Scientist: A phenylalanine juts from a helix on our target, a STAS domain-containing protein from Streptomyces. The target sequence is MTVPGRGVLRVLRVAGEVDIDTAPVLQFALQQSVADRPHTTVVDLSALVFGDSSTLNALIRAHHRLPALVITGPLRPTVRRLFTLSGLEDFFTTAPDTGTVVKRVTAP

The starting 63-residue minibinder is MKVIVTFEENRIDIFTEDGEMFMRVFVADPENPDEYKIYEFDLGKNTEENLKEAWKEAKELIQ

How do they meet?

Colleague: The binder's first strand pairs with the target strand running from Arg10 to Ala15, while its helix lies against that phenylalanine, Phe28. Every structure and change in binding here is a computed prediction, unconfirmed by measurement.

Scientist: Binder Val3, in the first strand, rests on target Leu12, Val14, Val25 and Ala29. Would binding be better or worse after p.Val3Gln?

Colleague: Far worse, as predicted. The binder adopts a different pose, with Gln3 only grazing target Ala15 and Gly16. A polar amide probably suits that greasy hollow poorly. The starting design remains the parent, our best so far.

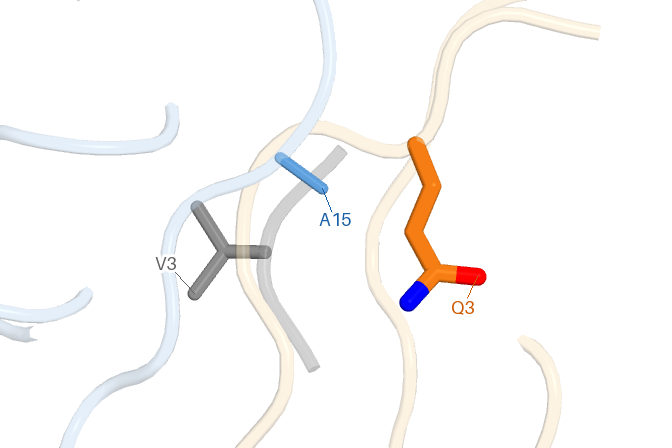
Close-up of p.Val3Gln near target Ala15, the old binder overlaid on the new pose, with the old side chain gray, the new orange and the target blue. The close-ups each come from a single predicted structure, whose polar contacts are dashed; the text counts only contacts that most of the models share.

Scientist: Lys59, on the binder's helix, forms a salt bridge with target Asp36. Should I expect p.Lys59Arg to leave binding intact, or change it?

Colleague: Expect a change for the better. Arg59 keeps the bridge, despite sitting near the like charge of target Arg10. Its broad guanidinium group may engage the carboxylate more effectively. This mutant becomes the parent.

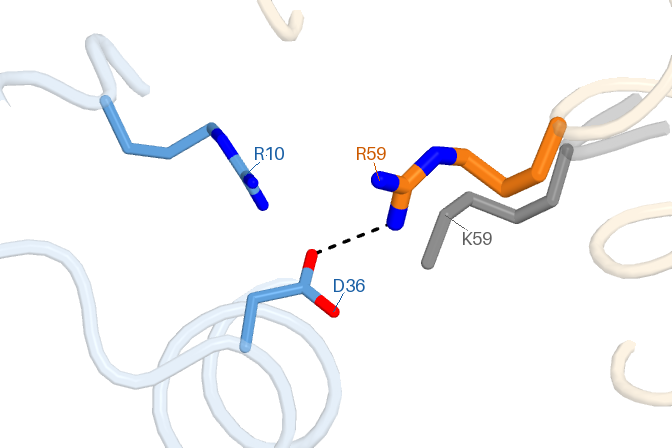
The swap p.Lys59Arg with target Arg10 and Asp36.

Scientist: Binder Val3 now touches target Leu12 and Val25, and Phe7, further along the strand, touches target Arg10. Is complex formation favoured or disfavoured by p.Val3Thr/p.Phe7Tyr?

Colleague: Strongly disfavoured in the model. The pose shifts: Thr3 hydrogen-bonds to target Thr22 and the Glu17 backbone, and Tyr7 to the Ala29 backbone, but binder Ile14 leaves target Phe28. The new bonds may not repay the disturbed packing, though neither swap can be blamed alone.

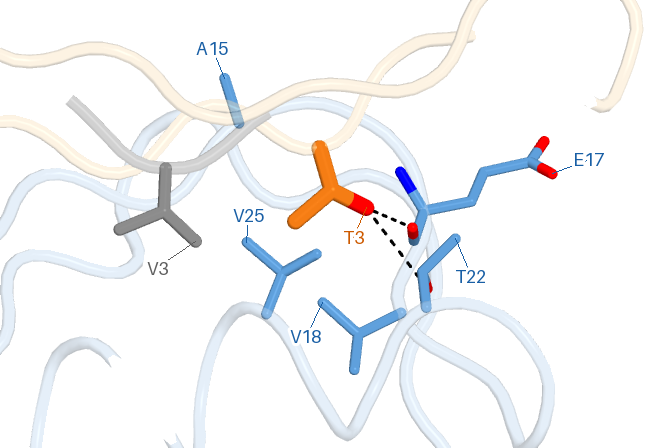
The swap p.Val3Thr with target Glu17, Thr22 and Val25, the old binder overlaid on the new pose.

Scientist: Ile14, in the binder's second strand, contacts target Val25 and Phe28, while Arg59 bridges to target Asp36. Better or worse after p.Ile14Val/p.Arg59Trp?

Colleague: Worse, by prediction. The shorter valine no longer reaches Phe28. Trp59 lies against target Arg10 and Gln32, hydrogen-bonding to the latter, but cannot form the salt bridge. The strand pairing also slips. Either loss could contribute.

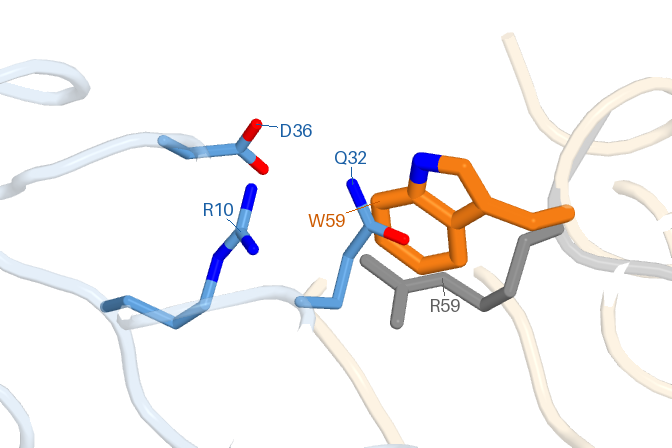
The swap p.Arg59Trp with target Arg10, Gln32 and Asp36, the old binder overlaid on the new pose.

Scientist: Binder Leu51, on the helix, leans on target Phe28, and Val3 on target Leu12 and Val25. Does p.Val3Leu/p.Leu51Asp leave binding intact?

Colleague: It is predicted to change it for the worse. The strand slides, taking Leu3 off Leu12 and toward target Val18 and Thr22. Asp51 still touches Phe28. Leucine may fit the hollow badly, and a carboxylate is a poor partner for an aromatic face, but their effects aren't separated.

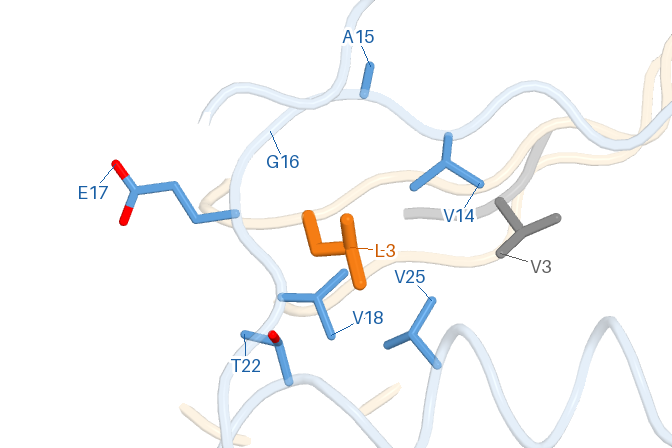
The swap p.Val3Leu with target Val18, Thr22 and Val25, the old binder overlaid on the new pose.

Scientist: Glu8, in a binder loop, has no lasting target contact, while Arg59 pairs with target Asp36. Is the complex favoured by p.Glu8Asp/p.Arg59Pro?

Colleague: Heavily disfavoured, the prediction says, and no reliable pose emerges. Proline removes the charge and could distort the helix, although the loop swap may contribute too.

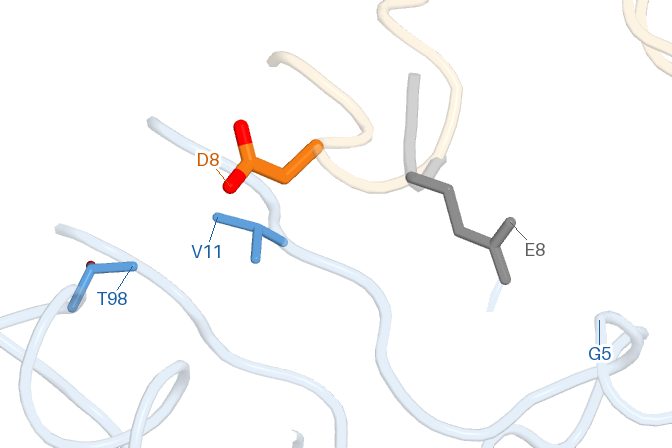
The swap p.Glu8Asp with target Gly5, Val11 and Thr98, the mutant overlaid on the parent's pose.

Scientist: Binder Val5, in the pairing strand, sits against target Arg10 and Leu12. Better or worse after p.Val5Asp?

Colleague: Predicted binding is far worse. Asp5 gains a salt bridge with Arg10 but still lies against Leu12. Burying a charge beside leucine probably costs more than the bridge returns, and aspartate is a weak strand former.

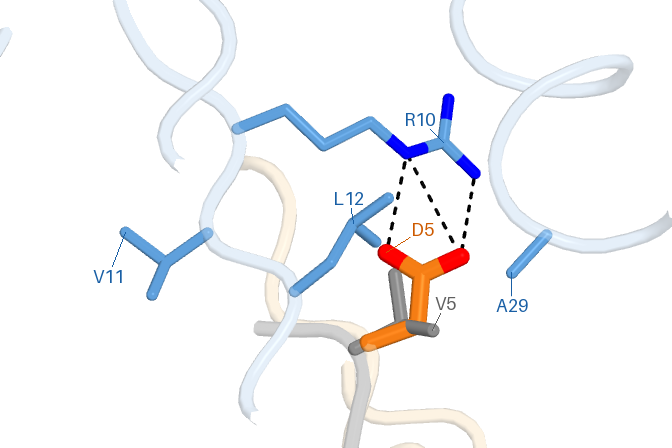
The swap p.Val5Asp with target Arg10, Val11, Leu12 and Ala29.

Scientist: Binder Thr6 makes a backbone hydrogen bond with target Val11, and Glu40, in the fourth strand, has no steady contact. Should I expect p.Thr6Pro/p.Glu40Arg to change binding?

Colleague: Yes, for the better in the model. Pro6 gives up the hydrogen bond and nestles against Val11, while Arg40 stays clear of the target. Proline might stiffen the strand's end, or the charge reversal might act indirectly; the contacts don't decide it. Both swaps enter the parent.

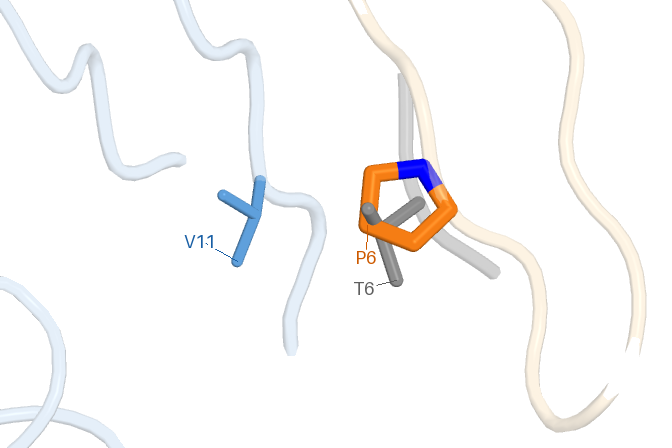
The swap p.Thr6Pro with target Val11.

Scientist: Back to binder Arg59 and its bridge to target Asp36. Is complex formation favoured or disfavoured by p.Arg59His?

Colleague: Disfavoured, as computed. His59 holds no steady contact with the target. Shorter and mostly uncharged, it probably cannot replace the bridge.

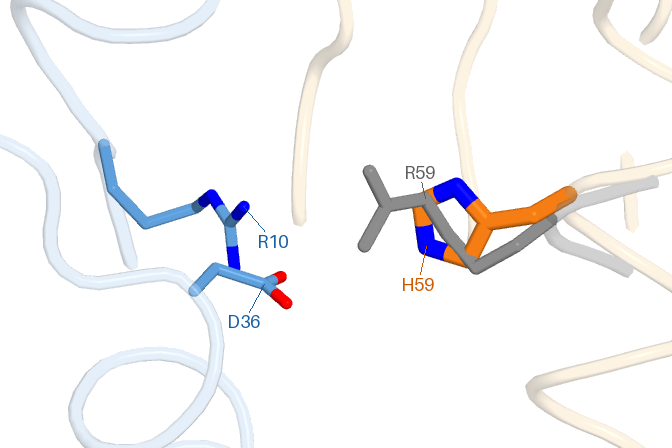
The swap p.Arg59His with target Arg10 and Asp36.

Scientist: Pro33 lies in a binder loop away from the target. Better or worse after p.Pro33His?

Colleague: Neither; predicted binding is similar. His33 makes no contact either, which likely explains the indifference. The parent stays.

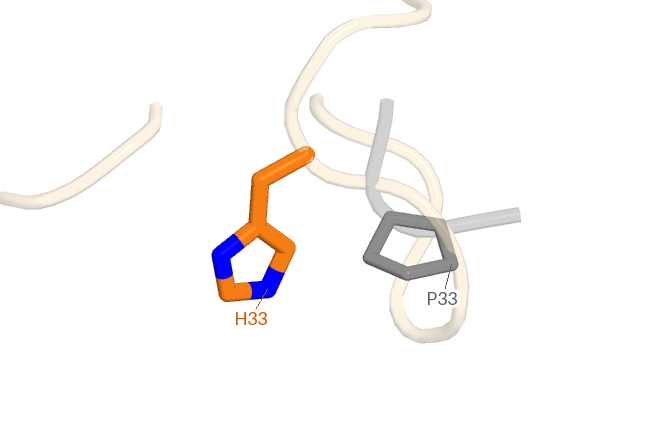
The swap p.Pro33His, with no target residue near enough to draw.

Scientist: Binder Ile14 and Leu51 both touch target Phe28, and Ile14 also meets target Val25. Would p.Ile14Gln/p.Leu51Val leave binding intact?

Colleague: No, the prediction is much worse, with no trustworthy pose. Making one side chain polar and shortening the other plausibly dismantles the hydrophobic seat for Phe28.

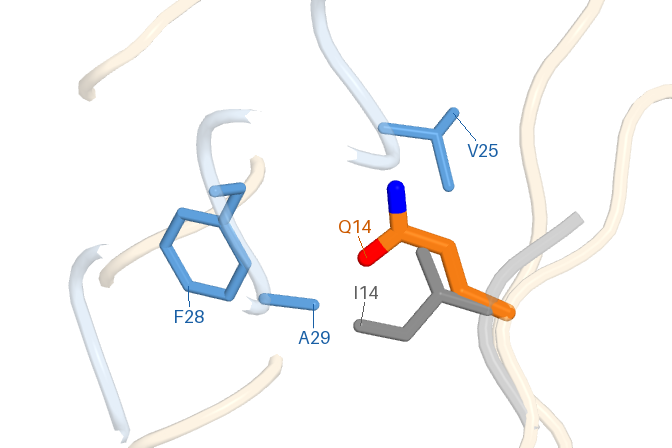
The swap p.Ile14Gln with target Val25, Phe28 and Ala29, the mutant overlaid on the parent's pose.

Scientist: Binder Val5 now rests on target Leu12, and Asn46, in a loop, has no stable contact. Is the complex favoured by p.Val5Ile/p.Asn46Ile?

Colleague: Formation is predicted to be about unaffected. Ile5 keeps Leu12 and Ile46 reaches target Pro24, but binder Val3 loses packing, so gains and losses may cancel. Neither swap is carried forward.

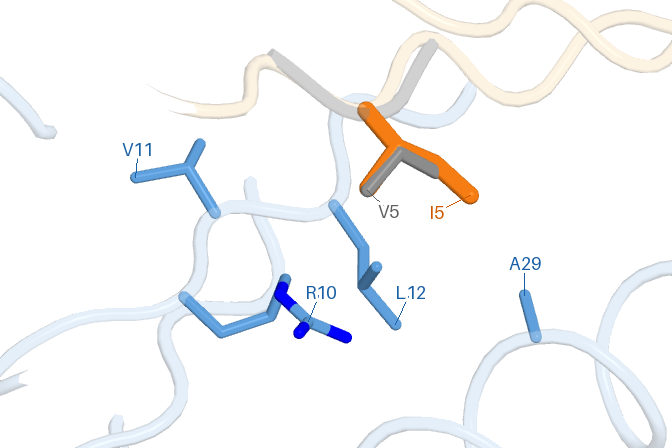
The swap p.Val5Ile with target Arg10, Val11, Leu12 and Ala29.

Scientist: Binder Ile4 pairs with target Arg13 through the backbone, and the terminal Gln63 has no regular partner. Better or worse after p.Ile4Thr/p.Gln63Asn?

Colleague: Neither, it should be similar in the model. Thr4 retains the backbone bond and Asn63 stays free. Threonine is also beta-branched, so it probably supports the strand adequately. The parent is unchanged.

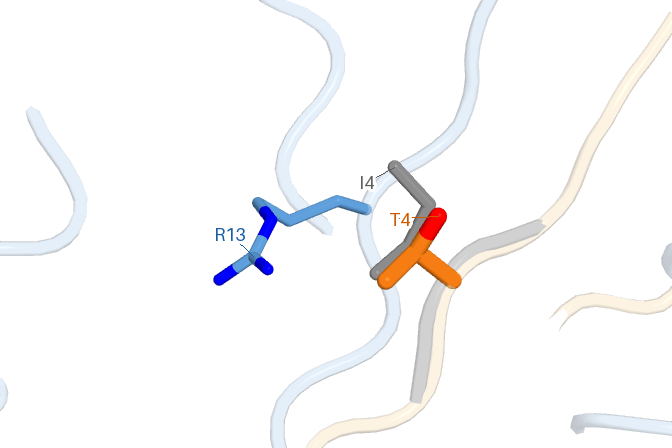
The swap p.Ile4Thr with target Arg13.

Scientist: Lys52, on the binder's helix, only brushes target Phe28, and Ile4 has its backbone bond to target Arg13. Should I expect p.Ile4Thr/p.Lys52Leu to change binding?

Colleague: Expect it to stay about intact. The backbone bond survives again, and Leu52 merely skims target Phe28 and Gln32, perhaps too peripherally for its hydrophobicity to count. The parent stands.

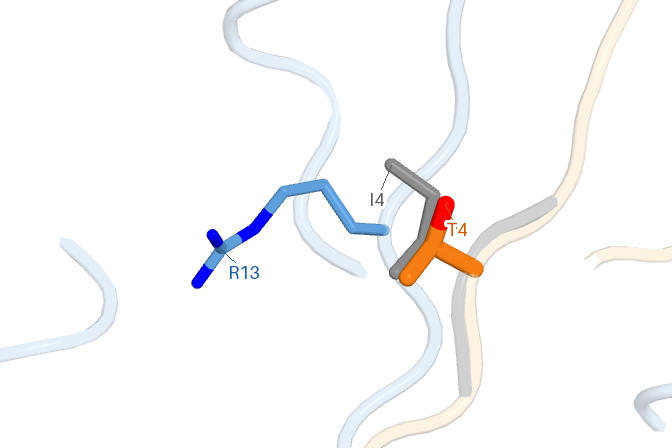
The swap p.Ile4Thr beside target Arg13.

Scientist: Met21, in the binder's third strand, lies on target Pro24 and Val25, and Val5 on target Leu12. Is complex formation favoured or disfavoured by p.Val5Ile/p.Met21Ala?

Colleague: Favoured, according to the prediction. Ile5 holds Leu12, Ala21 loses touch with the target, and binder Asn46 gains a hydrogen bond to the backbone of target Asp21. Removing methionine's bulk may let that loop settle closer. Ile5 brought no gain alongside Ile46, but neither swap appears alone, so the credit stays with the pair. This becomes the parent.

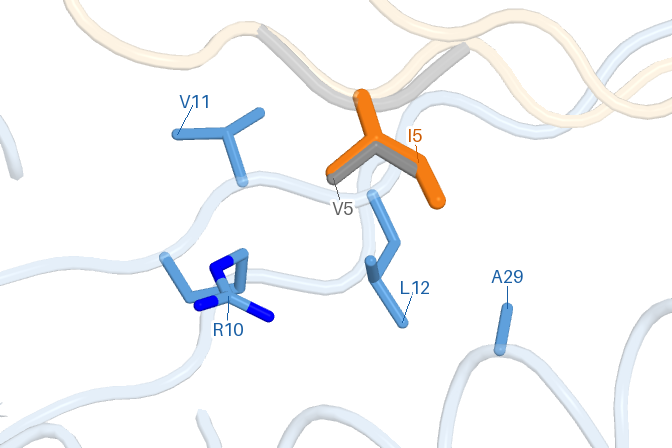
The swap p.Val5Ile among target Arg10, Val11, Leu12 and Ala29.

Scientist: On the binder's helix, Leu51 meets target Phe28 and Arg59 meets target Asp36. Better or worse after p.Leu51Gln/p.Arg59Leu?

Colleague: Far worse, as modelled. Gln51 stays on Phe28, but Leu59 hardly reaches Asp36. The hydrogen bonds from binder Asn46 and Trp55 to the target also vanish. Weakening both the greasy contact and the charge pair probably loosens the helix's hold.

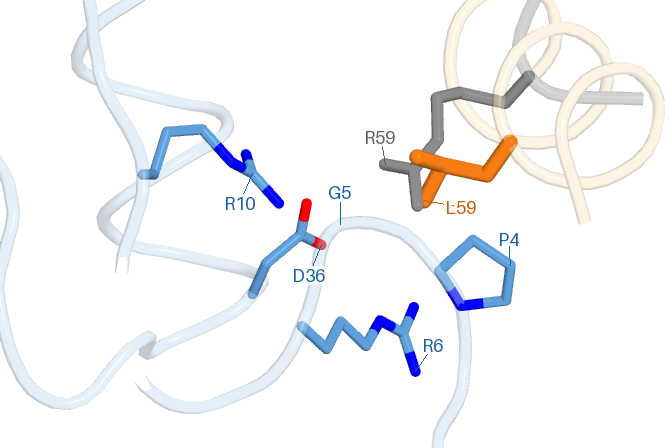
The swap p.Arg59Leu with target Pro4, Arg10 and Asp36.

Scientist: Binder Asn46 bonds to the target's Asp21 backbone and touches its Pro24, while Leu51 covers target Phe28. Does p.Asn46Ser/p.Leu51Asn leave binding intact?

Colleague: It changes it for the worse, by prediction. Ser46 loses both partners, Asn51 remains against Phe28, and binder Trp55 drops its hydrogen bond to target Gln32. Serine may be too short, asparagine too polar, or both.

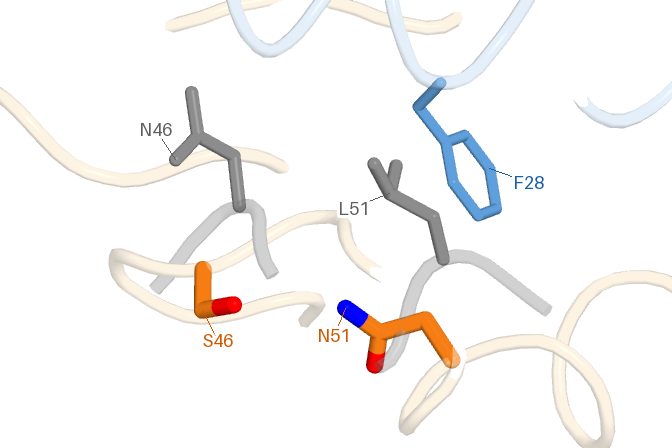
The swaps p.Asn46Ser/p.Leu51Asn with target Phe28, the old binder overlaid on the new pose.

Scientist: Which design comes out best overall?

Colleague: The one carrying p.Val5Ile/p.Thr6Pro/p.Met21Ala/p.Glu40Arg/p.Lys59Arg, predicted to bind far better than the start, with a confidently modelled interface. Its sequence is MKVIIPFEENRIDIFTEDGEAFMRVFVADPENPDEYKIYRFDLGKNTEENLKEAWKEARELIQ

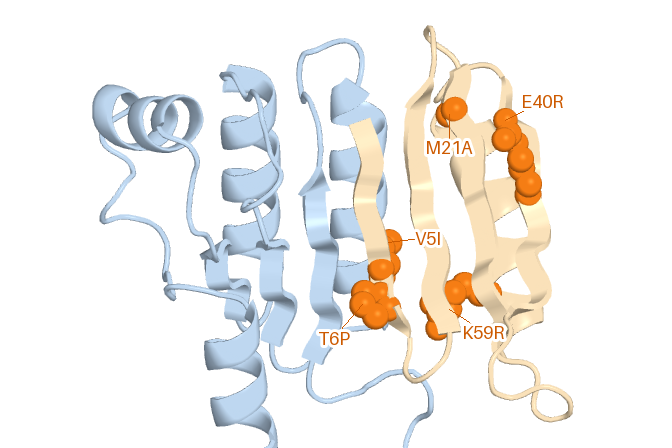
The whole final complex, with the target pale blue, the binder pale orange and side chains that differ from the start as orange spheres.

Scientist: So what does this target want from a binder?

Colleague: The predictions favour a strand whose backbone pairs with target Arg13 and Ala15, through binder positions 4 and 2. Binder Met1 covers a patch around target Val18 and Val25, and Phe7 lies against target Arg10. Facing target Leu12, they favour branched hydrophobic residues: valine at binder position 3, and valine or isoleucine at 5. Position 4 tolerates threonine.

Around target Phe28, they favour binder Ile14, Leu51 and Trp55, though the evidence for the first two comes from paired swaps and Trp55 is never varied. Target Asp36 is best met by a long, positive side chain at binder position 59, arginine over lysine. Pro6 with Arg40, and Ala21 with Ile5, are favoured as pairs, with Asn46 reaching the target backbone.

They argue against polar or charged residues on the hydrophobic face, swaps that slide the paired strand, and giving up the Asp36 bridge. A new hydrogen bond or salt bridge is not expected to help much if it comes at the cost of hydrophobic fit.